The target is a Death domain-containing protein: MAVPQTEEIIRKFISILNQESKKPDSQIFPESAWQKLEDLKKNLEQTNDEPKNIYLIITKWCKENQYTTITSALRSVRQDPIKDDEDPPPPDPRDQPITNISLRTAIEDAQENRQQLIINNE

The starting nanobody, numbered sequentially along its chain: EVQLVESGGGVVQPGGSLRLSCAASGFTISERIMAWYRQAAGIERELIASINLQGSTNYVDSVKGRFTISRDNSENTMYLQMNSLRAEDTGLYYCARLNVIDGKPRYWGQGTLVTVSS

Co-folded model of the target and the binder:
Amino acid sequence: MAVPQTEEIIRKFISILNQESKKPDSQIFPESAWQKLEDLKKNLEQTNDEPKNIYLIITKWCKENQYTTITSALRSVRQDPIKDDEDPPPPDPRDQPITNISLRTAIEDAQENRQQLIINNE
Amino acid sequence: EVQLVESGGGVVQPGGSLRLSCAASGFTISERIMAWYRQAAGIERELIASINLQGSTNYVDSVKGRFTISRDNSENTMYLQMNSLRAEDTGLYYCARLNVIDGKPRYWGQGTLVTVSS
Repeated sequence: MAVPQTEEIIRKFISILNQESKKPDSQIFPESAWQKLEDLKKNLEQTNDEPKNIYLIITKWCKENQYTTITSALRSVRQDPIKDDEDPPPPDPRDQPITNISLRTAIEDAQENRQQLIINNE
Repeated sequence: EVQLVESGGGVVQPGGSLRLSCAASGFTISERIMAWYRQAAGIERELIASINLQGSTNYVDSVKGRFTISRDNSENTMYLQMNSLRAEDTGLYYCARLNVIDGKPRYWGQGTLVTVSS
């Protein structure tokens, strides 16, 4: 069985993305990262569902854009982000299989969350 | 623009069947978590069934074995097959798109009324 360290890092990226999409003052994702997520989605469209390839695309995107706060959070020995006070009923979105489509869709949902925060705070 | 339009509600006798449809536009349903909720009079909407990106389904205990959620990706439409209907199944039925990263409903249809009475 392959060790799922790459899957673990991808899931940590999704968890951070979720957490940051709900904060008006996101600290891990700089403001430019929210705009550059379009490039990440585009790169993900061109790869298969191998977790290693997805992981490399995420880490390359962080490196090329110098998102050191994101890469530090992915490498941190910190515990995983704590769930919201209200847990959703099943299915839990964090238990979904990691695929190209599921990751791109998670990015789209995070972008929508962020856009609503901006609209609501204007 | 994301739109969800339910249809197929009506009046049916106990033990009868109905099939509800949820036509989606503005997004691809196979890429989202989709769900059916129901709202009885004086009660908040309750989740009754959901289907995820891989087609895995979940049901609340009160509808297990009687209701089946499904989708037709070529028609971008979700369904709820409702069999062995009971009076307590009476209510407004809503389809919803759940946000994939937190599992919370973000988009709703207008609802379709199901009345189960003799």

All structures and binding outcomes here are computed predictions, with no experiment behind them.

With N58Y, binding is predicted to improve. In CDR2, N58 only grazes target P91, whereas tyrosine rests against target P90, and binder I33 and L98 gain contact with P91. An aromatic ring plausibly suits this proline-rich loop. The variant becomes the parent.

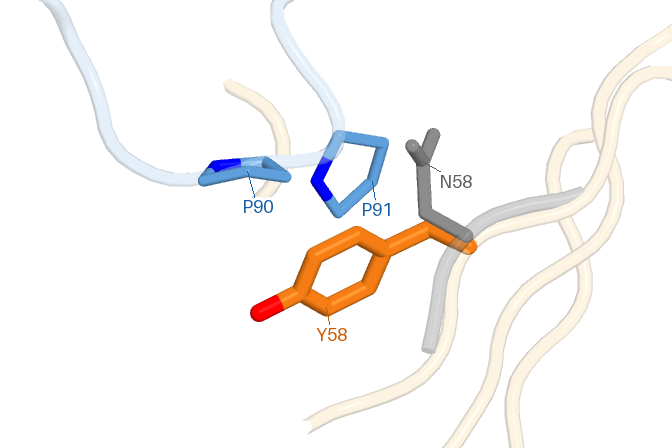
N58Y beside target P90 and P91, with the old side chain gray, the new one orange and target residues blue. The close-ups each come from a single predicted structure, whose polar contacts are dashed; only those that persist from model to model count as bonds in the text.

When R32H/D102V is introduced, the predicted complex is far weaker, and the parent stays. In CDR1, R32 lies against target T105 and forms salt bridges with E108 and D109, while CDR3's D102 hardly meets the target. The variant has no reliable pose. Losing the salt bridges is a likely cause, though the substitutions are not separated.

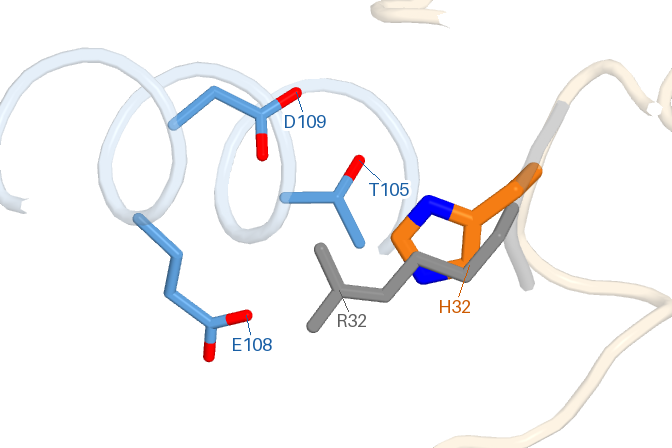
R32H with target T105, E108 and D109.

S50K/Q54W: a worse predicted binder, not kept. In CDR2, W54 extends glutamine's contact with target P97 to Q96 and S102. However, K50 gives up serine's packing against target P91, and binder I33 and Y58 lose loop contacts too. Those losses may outweigh what tryptophan adds.

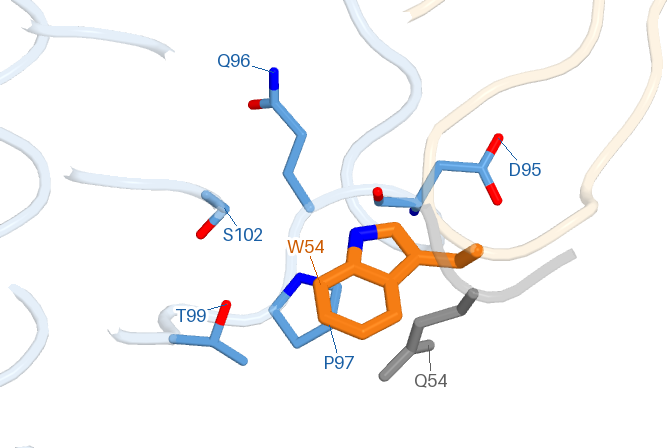
Q54W with target Q96, P97 and S102.

The R106Q variant is dropped, with far worse predicted binding. In the parent, R106 of CDR3 hydrogen-bonds to target N113; with glutamine, the binder cannot be placed with confidence. That one bond does not readily explain so large a loss.

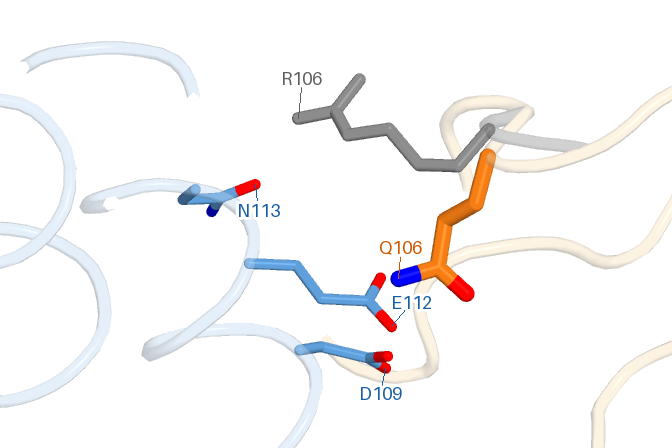
R106Q laid onto the parent's pose, near target D109, E112 and N113.

The predicted effect of V100N/D102F on binding is a reduction, so the parent stands. In CDR3, V100 sits against target T105 and A106 and bonds to D109 through its backbone. N100 trades these contacts for a hydrogen bond to T105, while F102 meets target S15. The binder shifts and loses contact with target P90 and P91. Position 100 may prefer a nonpolar side chain, but either substitution could be responsible.

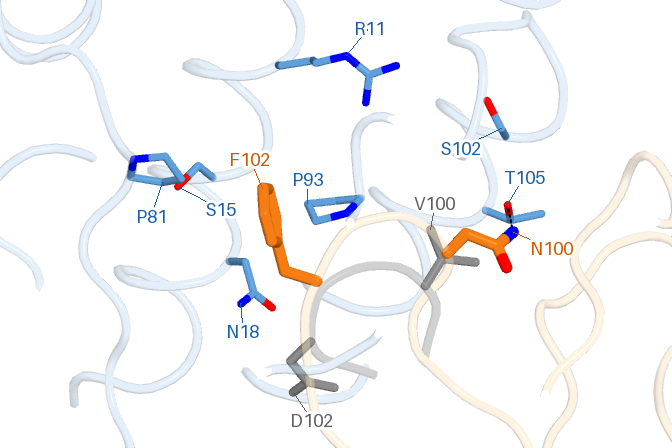
V100N/D102F with target S15, N18, S102 and T105.

Predicted binding with V100I/D102F worsens sharply, and the pair is discarded. No dependable pose shows what becomes of valine's contacts with the target helix. Isoleucine preserves its nonpolar character, so suspicion leans toward F102, shared with the previous variant but not tested alone.

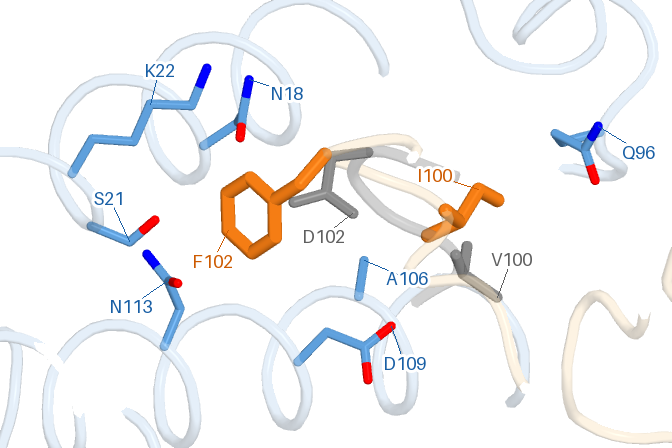
V100I/D102F with target N18, K22, A106 and D109.

With L98I/R106N, binding is expected to stay about the same, and the parent is retained. I98 loses leucine's packing against target P91. N106 hydrogen-bonds to target D109 where arginine reached N113, and binder R97 gains a salt bridge to D109. Gains may offset losses, and arginine at 106 appears dispensable in this combination.

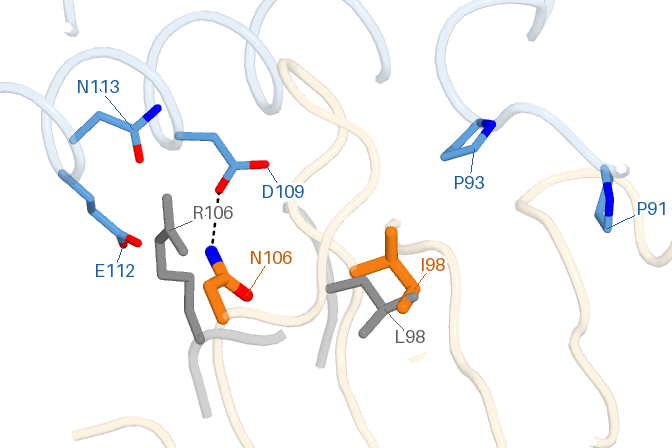
L98I/R106N with target P91, P93, D109 and N113.

When R32G/N99V is introduced, the modelled complex is much weaker, and neither substitution is kept. Glycine removes the side chain that pairs with target E108 and D109, and valine cannot reproduce N99's hydrogen bond to target N113. Stripping polar partners from both CDR1 and CDR3 may be why no convincing pose emerges.

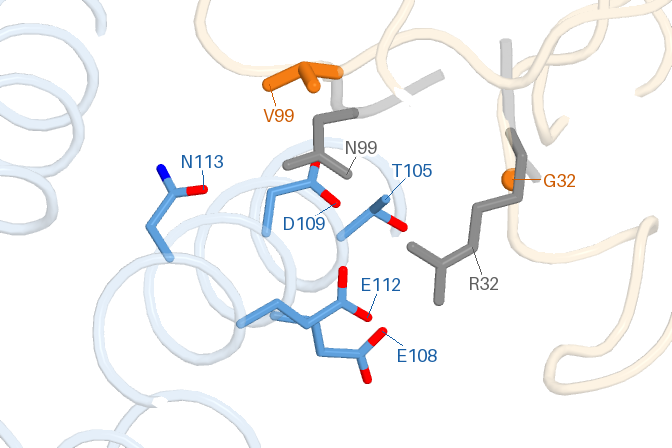
R32G/N99V with target T105, E108, D109 and N113.

G103Y: a better predicted binder, and the new parent. This CDR3 glycine only skims the target loop, while tyrosine lies against target R94 and hydrogen-bonds to D95. Binder N52 and L53 also gain hydrogen bonds, to target D95 and Q96 respectively. Gripping this stretch appears to outweigh lost contacts with target P90, P91 and E112.

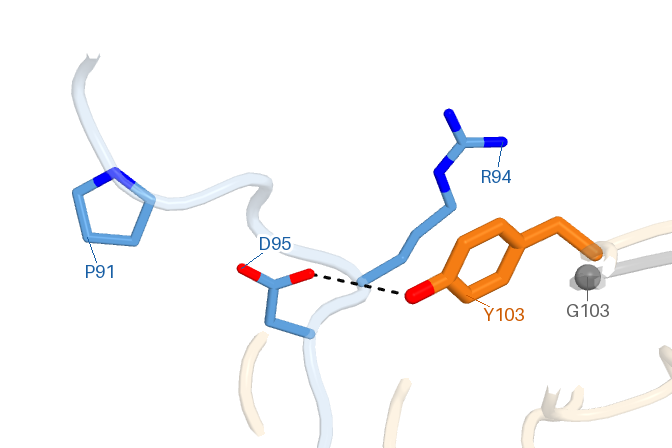
G103Y with target P91, R94 and D95.

The N52L/Y58F/D102V variant is predicted to bind far worse and is dropped. L52 exchanges a hydrogen bond to the target's D95 backbone for contact with P91, and the ring at 58 moves from target P93 to P89. V102 loses aspartate's packing against target K22 and its bond to N113. The pose shifts, perhaps because three polar groups disappear together.

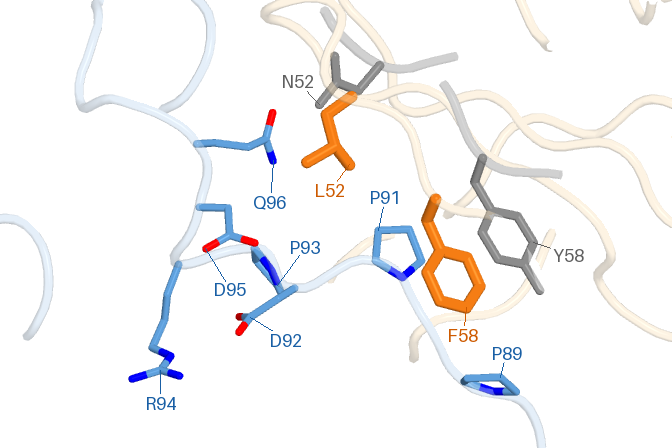
N52L and Y58F with target P89, P91, P93 and D95.

Judged against the parent, I101S reduces predicted binding and is set aside. Binder I101, in CDR3, nestles among target N18, A106, D109 and A110, all helical residues. Serine retains only N18, with a hydrogen bond, and is probably too small and polar to cover the two alanines.

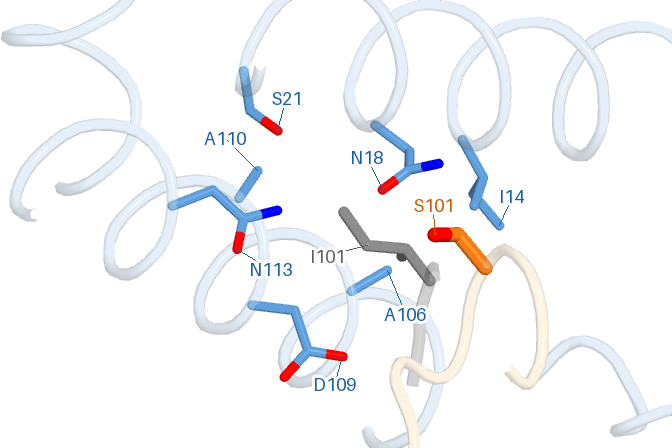
Binder I101S with target N18, A106, D109 and A110.

Computed binding with L53Y worsens greatly, so leucine stays. In CDR2, L53 contacts target Q96 and S102 and bonds to Q96 through its backbone. Tyrosine gives up Q96 but hydrogen-bonds to target T99 and the P97 backbone, while binder D102 loses its bond to target N113. These exchanges do not clearly account for the size of the decline.

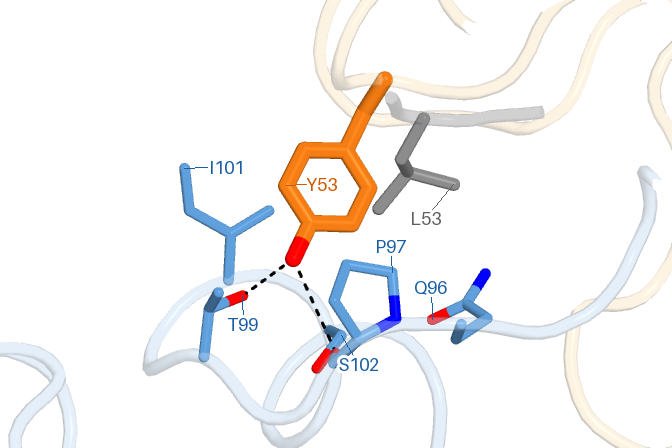
L53Y with target Q96, P97, T99 and S102.

With N52W/V100K/D102L, binding is expected to be severely compromised, and the parent stands. No trustworthy pose remains. The substitutions remove side chains that bond to target D95 and N113, and put a charge where valine meets target T105, A106 and D109. Any of these could contribute.

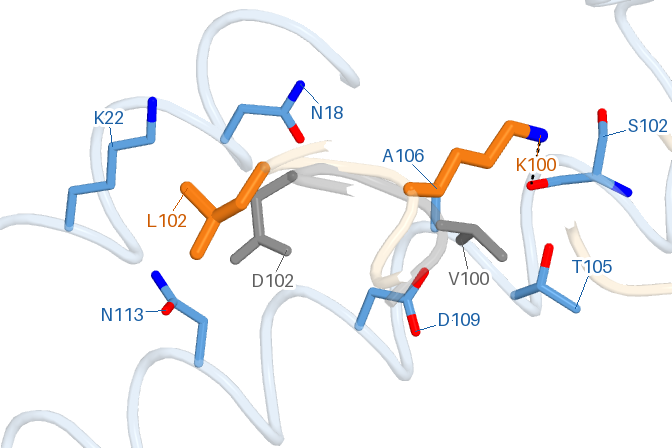
V100K and D102L with target K22, T105, A106, D109 and N113.

When R32H is introduced alone, the predicted complex is weaker, and arginine is kept. Histidine merely brushes target T105 and forms neither salt bridge with E108 or D109. Shorter and mostly uncharged, it seems a poor partner for this acidic pair.

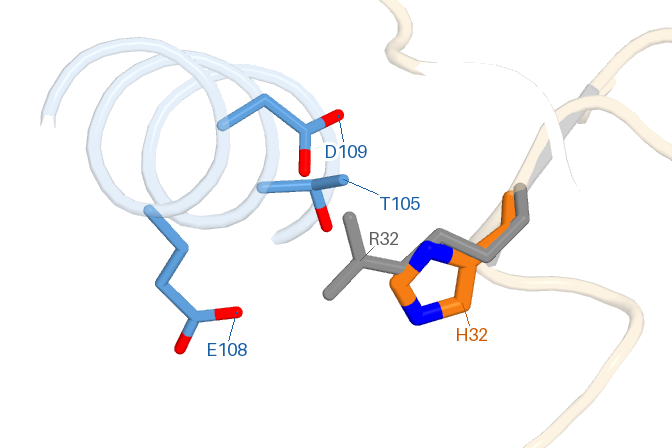
R32H beside target T105, E108 and D109.

N52Q/S56R/I101L: a better predicted binder, carried forward whole. Q52 replaces the bond to target D95 with bonds to Q96 and the P93 backbone, and R56 reaches P93 where serine had no steady contact. L101 packs against the same four residues as isoleucine, without the backbone bond to target N18. Binder D102 and Y103 each lose a hydrogen bond. Longer reach from CDR2 may explain the gain, but no substitution is isolated.

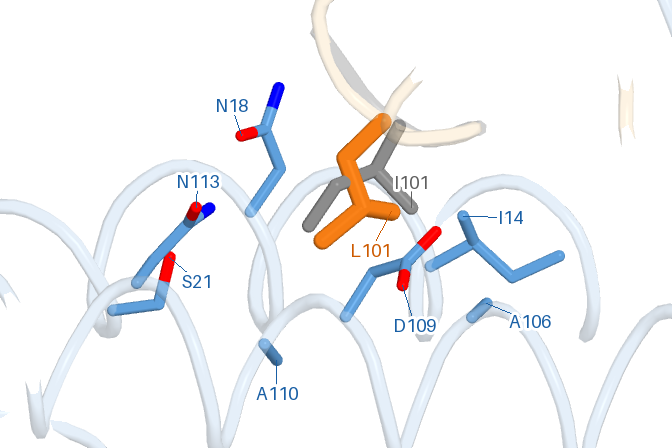
Binder I101L with target N18, A106, D109 and A110.

The L101Q variant is dropped, as its modelled binding is far worse. Leucine covers target N18, A106, D109 and A110, whereas glutamine yields no reliable placement. The two are similar in size, so this result, together with I101S, suggests that the site needs a nonpolar side chain.

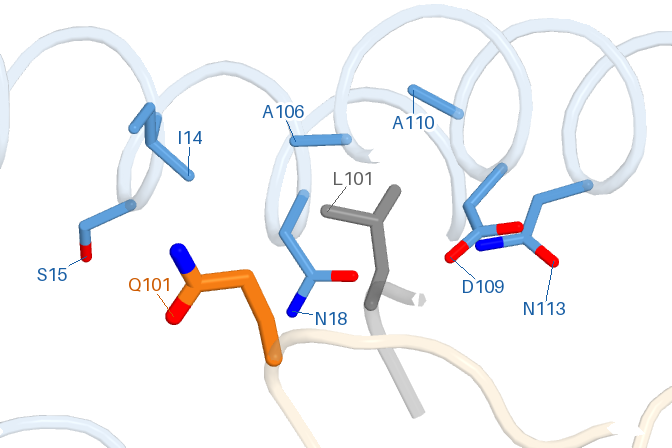
L101Q with target I14, N18, A106 and A110.

The predicted effect of Y58L/V100I on binding is an improvement, and both are kept. L58 touches target R94 as well as P93. I100 preserves valine's contacts and adds target Q96 and S102, although binder Q52 loses some loop contacts. Broader packing probably helps, with the credit undivided. Isoleucine is evidently tolerated here, which adds to the suspicion of F102 in V100I/D102F.

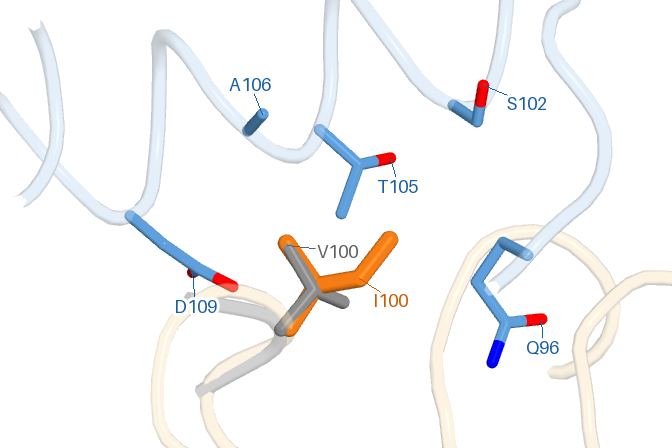
V100I with target Q96, S102, T105, A106 and D109.

The best design overall carries N52Q/S56R/N58L/V100I/I101L/G103Y and is predicted to bind far better than the start, with a confidently modelled interface: EVQLVESGGGVVQPGGSLRLSCAASGFTISERIMAWYRQAAGIERELIASIQLQGRTLYVDSVKGRFTISRDNSENTMYLQMNSLRAEDTGLYYCARLNILDYKPRYWGQGTLVTVSS

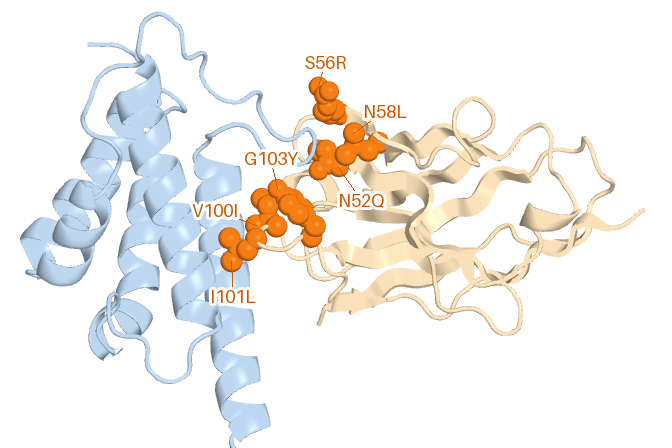
The final complex, with the target pale blue, the binder pale orange and side chains that differ from the start as orange spheres.

The predictions favor an aliphatic center in CDR3: valine or isoleucine at 100 against target T105 and A106, and leucine or isoleucine at 101 between target N18, A106 and A110. Around it they favor charged and polar partners, with binder R32 facing target E108 and D109, R97 facing E112, D102 facing K22, and N99 and R106 bonding to N113. Along the target's P93 to P97 loop, they favor tyrosine at binder 103, leucine at 53, a hydrogen-bonding amide at 52 and a packing side chain such as leucine at 58.

The clearest things to avoid, each predicted to weaken binding on its own, are a polar residue at binder 101, histidine at 32, tyrosine at 53 and glutamine at 106. Hydrophobic replacements for D102 and polar or charged ones at 100 also fare poorly, although they appear only alongside other substitutions.